Engineer: The target is the flagellar protein FliT from Alphaproteobacteria: MNILDSILEKWNRNKDIESLISEGLFSDETAIRSALEILPDLERAPILNQLNEIESAIILYIEEIDQEKKDIKKQLDATLKSAKACLSYGSSIDIQNKGRE

The starting minibinder is: MSEEEEEEIEEFAEELIEILADGDFDEEAKEEIEELAAENLGRGGPFFAFLVEQLMDHFEKRIASASPSTKAALLLKLVRLLRAAWRAFKAANL

In silico complex, binder last:
Amino acid sequence: MNILDSILEKWNRNKDIESLISEGLFSDETAIRSALEILPDLERAPILNQLNEIESAIILYIEEIDQEKKDIKKQLDATLKSAKACLSYGSSIDIQNKGRE
Amino acid sequence: MSEEEEEEIEEFAEELIEILADGDFDEEAKEEIEELAAENLGRGGPFFAFLVEQLMDHFEKRIASASPSTKAALLLKLVRLLRAAWRAFKAANL
Repeated sequence: MNILDSILEKWNRNKDIESLISEGLFSDETAIRSALEILPDLERAPILNQLNEIESAIILYIEEIDQEKKDIKKQLDATLKSAKACLSYGSSIDIQNKGRE
Repeated sequence: MSEEEEEEIEEFAEELIEILADGDFDEEAKEEIEELAAENLGRGGPFFAFLVEQLMDHFEKRIASASPSTKAALLLKLVRLLRAAWRAFKAANL
């Protein structure tokens, strides 16, 4: 079974882009191109259409997962800033009173 | 924080970055990273914030020049790491 058969079997089963990405099947562009080059012309076009569909799904997934990254980072930053402010306030109160007034 | 604690934080951050630089992130590596994060979350928020920034910086450098499929894989690894760290952080701070 070549790499194209593996990719397409998994994609056609449930369209689960995260599973494809996790297994790394779509990451080897050189292997995918090599497998495409040996295909007869009649078989190549439908497979290219499915691969383009998968690539579009990867691009959409990147947007979704990048947003989740940002959300998690915001939650971490907010919680950490609150904890740091409490500690700094207790230690830095004399610094805040710099004596201009 | 003592000078000894600052040095330990820097050493832990370097160790964690070394694990990530292997490039292979499987379930065993994920569990090991979660255990390391949990053991060190008791050191306080500044350590955890430093660690998160190092992880973000490391992955974002690699993502910037990556193909779409590689970018997706790296982002997924990063999000899984952040989720694991967030769970450990909440458990230590609740």

Analyst: All structures and changes in binding discussed here are computed predictions, not measurements.

Engineer: What happens when the binder takes E60Q, L76I and R83Y together?

Analyst: The predicted effect is strongly negative, and the variant cannot be placed reliably on the target. In the starting binder, E60 in helix 3 forms a salt bridge with target K69. In helix 4, L76 rests against target E18 and S22, while R83 pairs with target E68 and touches I72. Removing those charges plausibly costs the salt bridges, but no single mutation can be blamed.

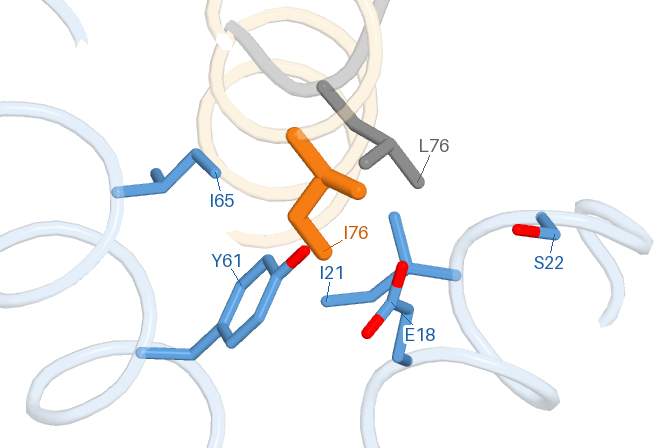
L76I overlaid on the earlier pose near target E18 and S22, with the old side chain gray, the new one orange and target residues blue. Throughout, dashed lines are the polar contacts of just the one model drawn; the description keeps to bonds found in a majority of the models.

Engineer: What about V52I, in helix 3?

Analyst: It is predicted to bind more tightly and becomes the best design so far. The binder's valine sits against target K73 and L76, whereas isoleucine only grazes them, so the contacts do not explain the gain.

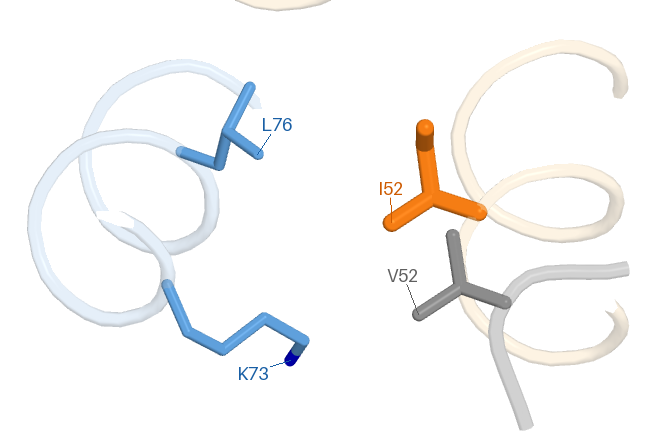
V52I beside target K73 and L76.

Engineer: With I52 in place, how does P68E fare?

Analyst: The modelled interface deteriorates sharply, leaving no dependable pose. Binder P68, in helix 4, lightly brushes target I58 and I62. Glutamate may be a poor neighbour for these nonpolar residues, or proline's rigidity may help shape this end of the helix.

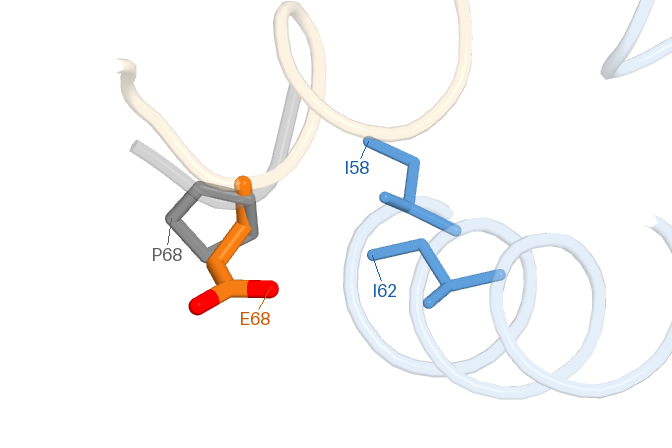
P68E overlaid on the earlier pose near target I58 and I62.

Engineer: And L76K in the binder's helix 4?

Analyst: This variant is predicted to bind more weakly. Leucine lies against target E18, and lysine turns that contact into a salt bridge, but binder V79 loses touch with target I65. The new charge pair apparently does not make up for the poorer nonpolar fit.

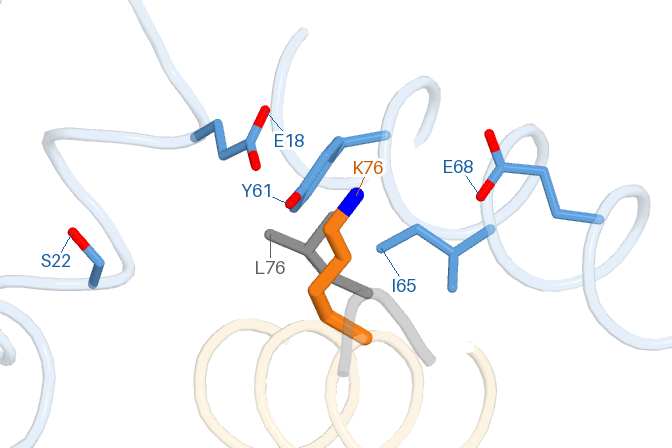
L76K among target E18, S22 and I65.

Engineer: What does L82V do, farther along that helix?

Analyst: Its predicted effect is very negative, and the binder's placement becomes uncertain. Binder L82 nestles against target I72 and L76. Valine is also hydrophobic, but it is shorter and less favourable in a helix, so reach or helix stability probably matters here.

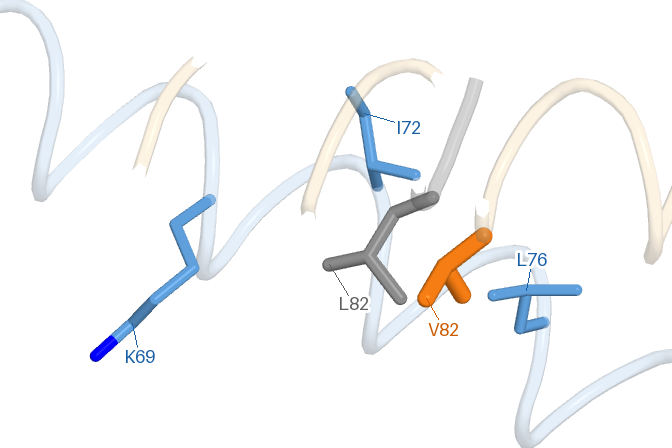
L82V overlaid on the earlier pose near target I72 and L76.

Engineer: Suppose we combine P46V, F48L and L75V.

Analyst: The variant is predicted to bind much more weakly, without a trustworthy pose. In helix 3, binder P46 skims target A83 and C86, and F48 leans on target L80. In helix 4, binder L75 meets target I65. Smaller side chains at 48 and 75 could loosen this packing, though the individual effects are unresolved.

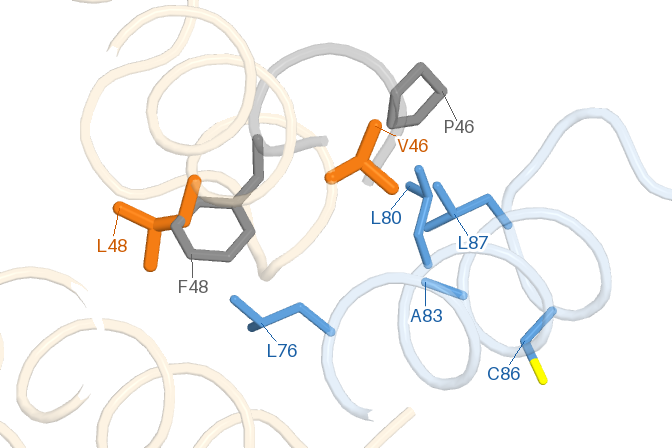
P46V and F48L near target L80, A83 and C86.

Engineer: How about L75V with V79W and L94Q?

Analyst: Again the modelled interface deteriorates badly, and no clear arrangement emerges. Binder L75 and V79 share target I65, with V79 also reaching E68 and K69, while the binder's terminal L94 only brushes target T79. Tryptophan may crowd the space that valine fills, but L75V could also be responsible.

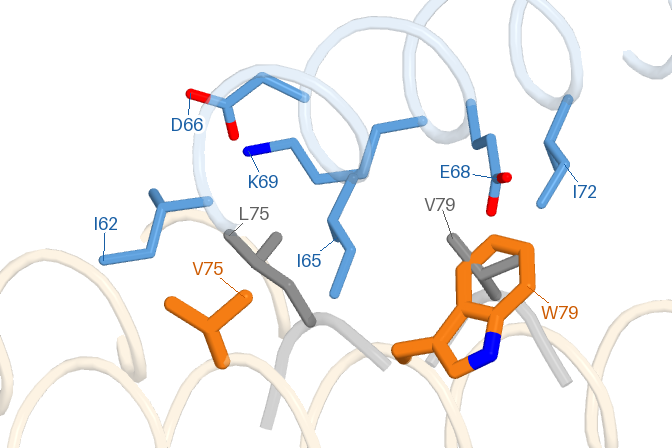
V79W and L75V near target I65, E68 and K69.

Engineer: What comes of M56F, L75E and L76A?

Analyst: Binding is predicted to be far weaker, with the pose unresolved. In the best design so far, binder M56 lies along target K73, L75 against target I65, and L76 against target E18. Putting a charge beside I65 while trimming the neighbouring leucine plausibly undermines helix 4's nonpolar face. The phenylalanine's share is unknown.

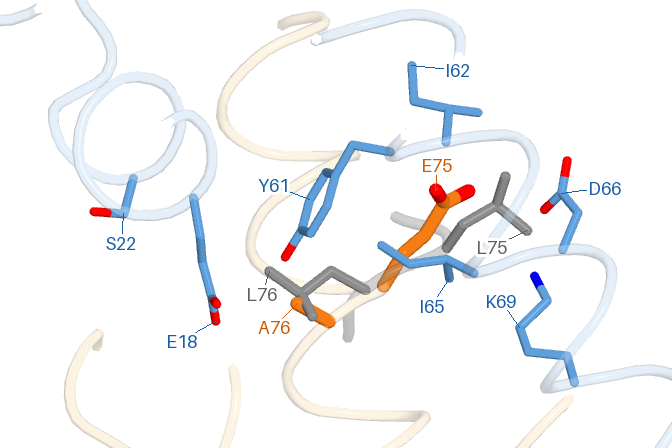
L75E and L76A near target E18 and I65.

Engineer: And A72M, R80N and R83Q, all in helix 4?

Analyst: The predicted effect is heavily negative, and the complex has no reliable geometry. Binder A72 tucks against target I21, Y61 and I62, where methionine may not fit. Binder R80 and R83 form salt bridges with target E18 and E68 respectively, which neutral amides cannot reproduce. Crowding, lost charge or both could account for it.

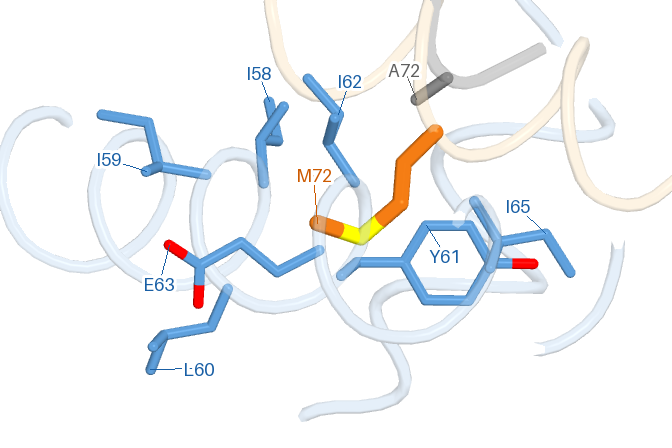
A72M overlaid on the earlier pose near target Y61 and I62.

Engineer: What about G23I, E60D and A72V?

Analyst: These are predicted to make the binder bind more weakly. Its loop position 23 makes no lasting target contact either way, D60 keeps the salt bridge to target K69, and V72 keeps alanine's neighbours. Elsewhere, binder L76 takes over target I65 from V79, and binder F89 moves from target T79 to L76. Valine's bulk may nudge helix 4, but that is not isolated.

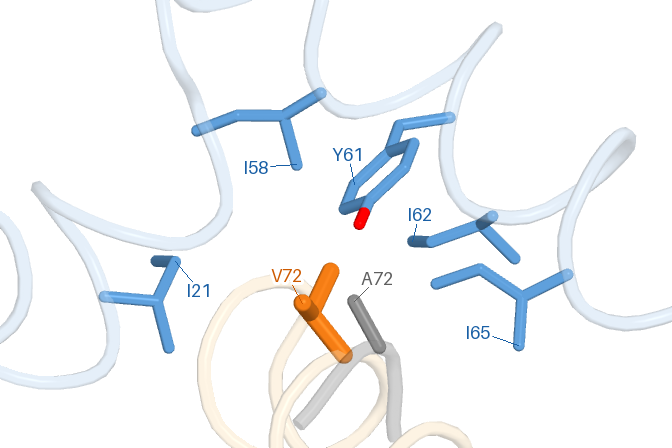
A72V among target I21, Y61 and I62.

Engineer: How do G45P, S69A and W86R turn out?

Analyst: The modelled interface improves greatly, making this the best design so far. In helix 3, binder P45 settles against target A83, which glycine hardly reached. In helix 4, A69 keeps serine's contact with target F26 and adds S27. Binder W86 lay against target Q75 and L76; R86 instead lies along I72 and hydrogen-bonds to Q75.

Binder L82 also gains target K69 and F89 gains target L76, while binder R83 leaves I72. Arginine's long nonpolar stem and polar tip seem suited to this mixed surface, though the credit belongs to the mutations jointly.

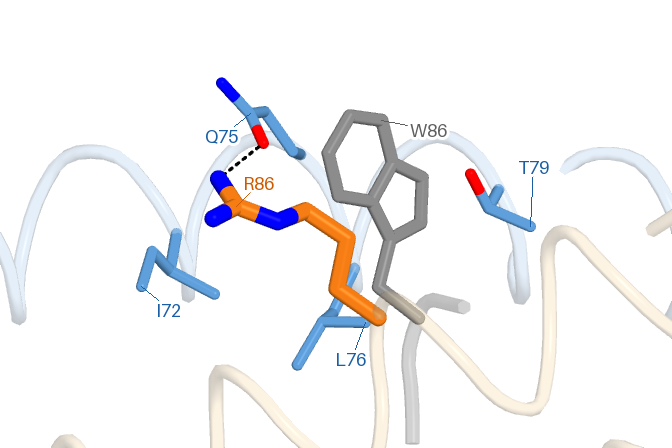
W86R beside target I72, Q75 and L76.

Engineer: Building on that, what do E53D, A69H and L76Y give?

Analyst: A variant predicted to bind much more weakly, in a different pose. Binder D53 pairs with target K69 as well as glutamate's partner K73. Binder H69 leaves target F26 and S27 to hydrogen-bond with R33, and Y76 occupies the vacated patch instead of leucine's site at E18 and S22. The larger rings may not fit the earlier arrangement, and extra polar contacts do not rescue it.

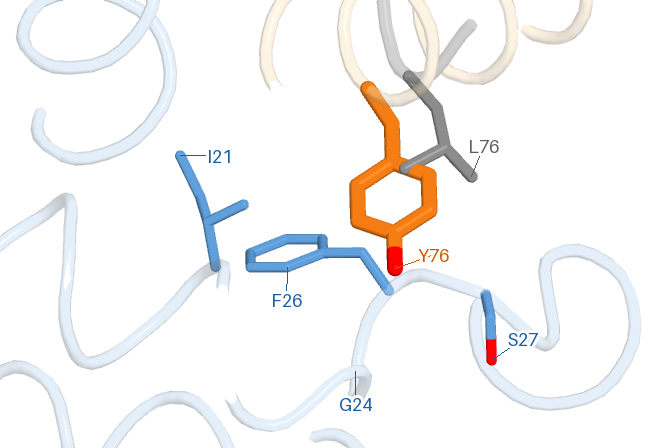
L76Y near target F26 and S27, with the old binder overlaid on the new pose.

Engineer: What about R80H, R86Y and F89Y?

Analyst: The predicted effect is severely negative, with no credible placement. Binder R80 bonds with target E18 and S22, R86 engages target I72 and Q75, and F89 rests on target L76 and L80. Rings may lack the arginines' flexible reach, and tyrosine at 89 brings a hydroxyl toward leucines. Any of these could contribute.

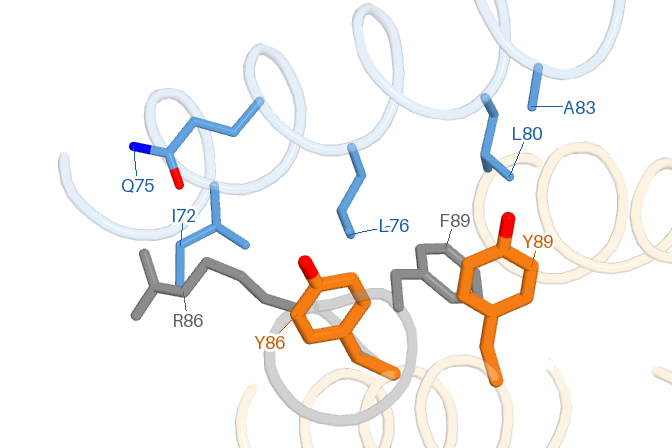
R86Y and F89Y overlaid on the earlier pose near target I72, Q75, L76 and L80.

Engineer: And F48L, M56E and R62L, all in helix 3?

Analyst: This combination is predicted to bind more tightly and is now the best design so far. Binder M56 touched target K69 and K73; E56 keeps the K73 contact and adds a salt bridge to it, while binder E53 loses its own and I52 leaves K73. Binder L48 and A49 give up target L80, which P46 now meets. Position 62 has no stable target contact before or after.

Binder A72 also gains target Y61, and L82 gains target K73. The new charge pair is a plausible contributor, but it arrives with a wider repacking. Evidently F48L can be tolerated in this setting.

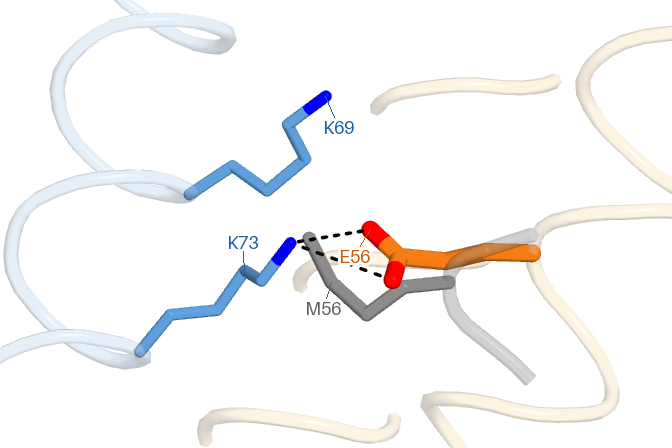
M56E beside target K69 and K73.

Engineer: From there, what do P68S, A73L and L76K do?

Analyst: The modelled interface deteriorates drastically, and the pose is indeterminate. Binder P68 lightly touches target I58 and I62, A73 just reaches target I21, and L76 sits against target E18 and S22. Both L76K and a replacement of P68 were unfavourable alone, so either may contribute, as may leucine's bulk at 73.

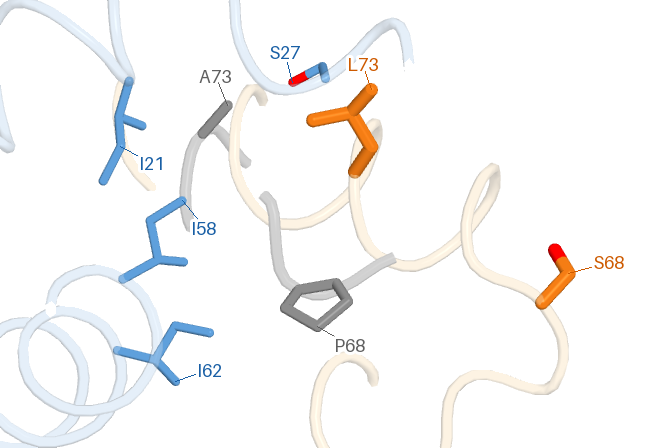
P68S and A73L overlaid on the earlier pose near target I21, I58 and I62.

Engineer: How about A72E, R83M and A85E?

Analyst: Much weaker binding is predicted, with no convincing pose. Glutamate at binder position 72 would put a charge among target I21, Y61 and I62. Methionine cannot keep the salt bridges that binder R83 now makes with target E18 and E68. Binder A85 only skims target L76, also an unpromising neighbour for an acid. These costs cannot be separated.

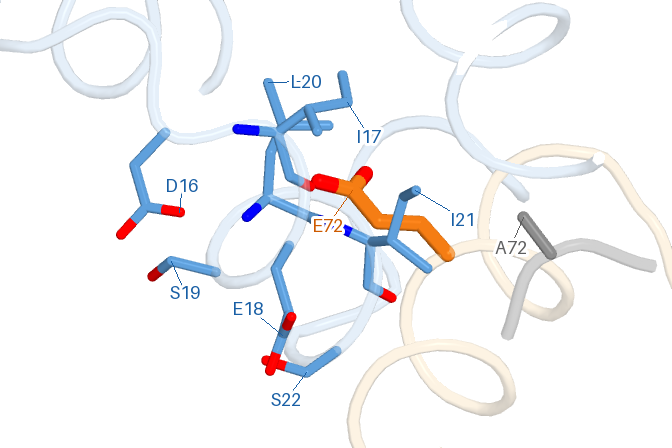
A72E overlaid on the earlier pose near target I21.

Engineer: And A72E with E56H and A73L?

Analyst: The predicted effect is markedly negative. Binder H56 lacks glutamate's salt bridge and only grazes target K69 and K73. Binder E72 keeps target I62 but loses I21 and Y61, while L73 presses on target S22, where alanine only brushed I21. Binder L76 picks up Y61, but P46, K71 and L82 lose target L80, I62 and K73 respectively. This fits position 72 needing a small nonpolar residue, without proving it.

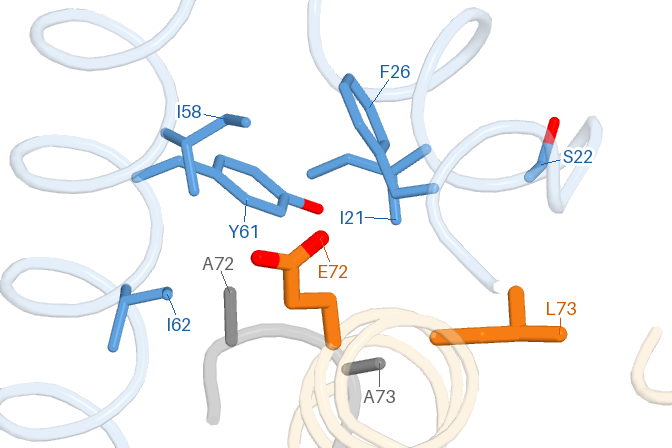
A72E and A73L among target I21, S22, Y61 and I62.

Engineer: What happens with L76I, L78S and R80V?

Analyst: The variant is predicted to bind far more weakly, and its position on the target is unclear. Binder L76 contacts target E18 and S22, which R80 now only approaches, and binder L78 lies along target K69. Serine offers little nonpolar surface for that lysine's stem, and all these replacements favour a helix less, which may add to the loss.

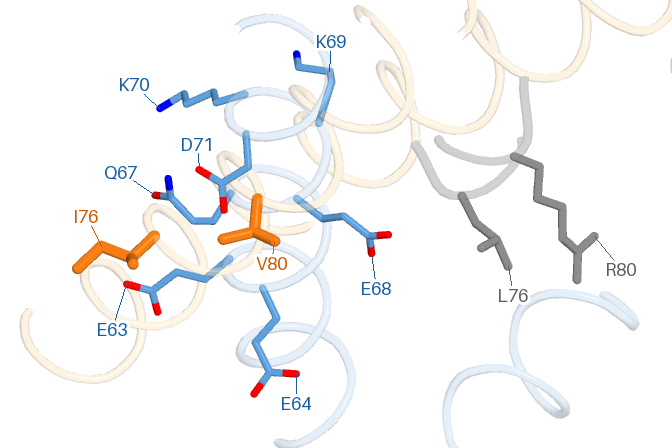
L76I and R80V overlaid on the earlier pose, with target E68 and K69 among the residues drawn.

Engineer: And D57E, T70I and L76K?

Analyst: The modelled interface deteriorates substantially and the pose shifts. Binder position 57 stays without a steady partner, I70 contacts target S27 more fully than threonine did, and K76 again forms a salt bridge with target E18, losing leucine's S22 contact. Binder P46, L78 and V79 lose target L80, K69 and I65 respectively. The loss at I65 echoes L76K alone, suggesting that lysine again disturbs the packing.

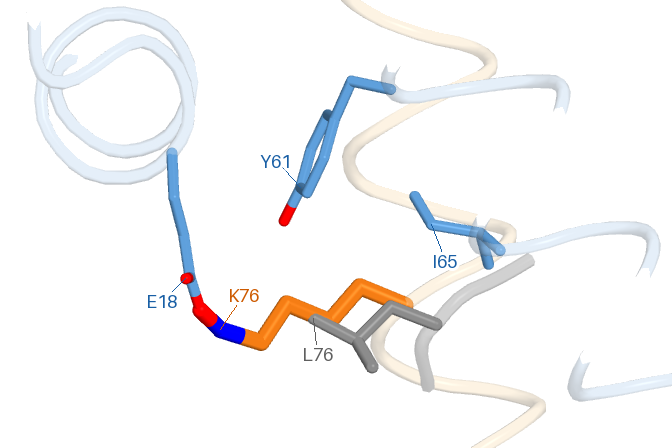
L76K near target E18, Y61 and I65, with the old binder overlaid on the new pose.

Engineer: Which design comes out best overall?

Analyst: The one carrying G45P, F48L, V52I, M56E, R62L, S69A and W86R. It is predicted to bind much more tightly than the start, with a confidently modelled interface.

Its sequence is: MSEEEEEEIEEFAEELIEILADGDFDEEAKEEIEELAAENLGRGPPFLAFLIEQLEDHFEKLIASASPATKAALLLKLVRLLRAARRAFKAANL

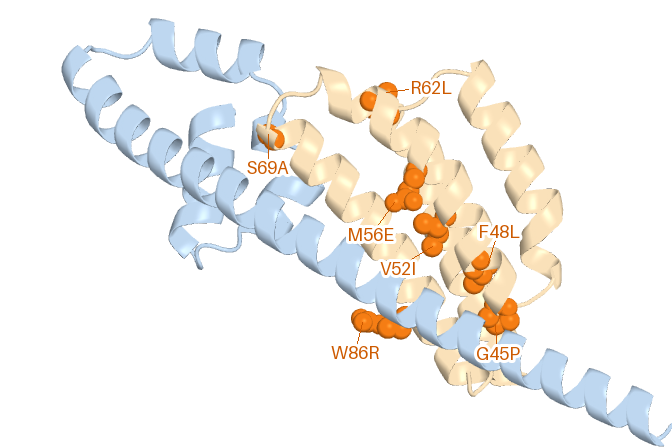
The final complex, with the target pale blue, the binder pale orange and side chains that differ from the start as orange spheres.

Engineer: So what does this target want from a binder?

Analyst: The predictions favor a largely nonpolar face on helix 4. Small alanines at binder positions 69 and 72 fit against target F26 and the I21, Y61 and I62 patch. Binder L75 and V79 cover target I65, L76 meets E18 and S22, L78 meets K69, L82 reaches I72, and F89 rests on target L76, T79 and L80.

Around that face, they favor long charged side chains: binder R83 for target E18 and E68, R86 for Q75, and, from helix 3, E56 for K73. Binder P46 adds contact with target L80.

They disfavor shortening binder L82, putting glutamate in place of P68, and trading binder L76 for lysine, even though it makes a salt bridge. Bulk or charge at 72, replacing L75 and removing R83's charge also look unfavourable, though that evidence comes only from combined mutations.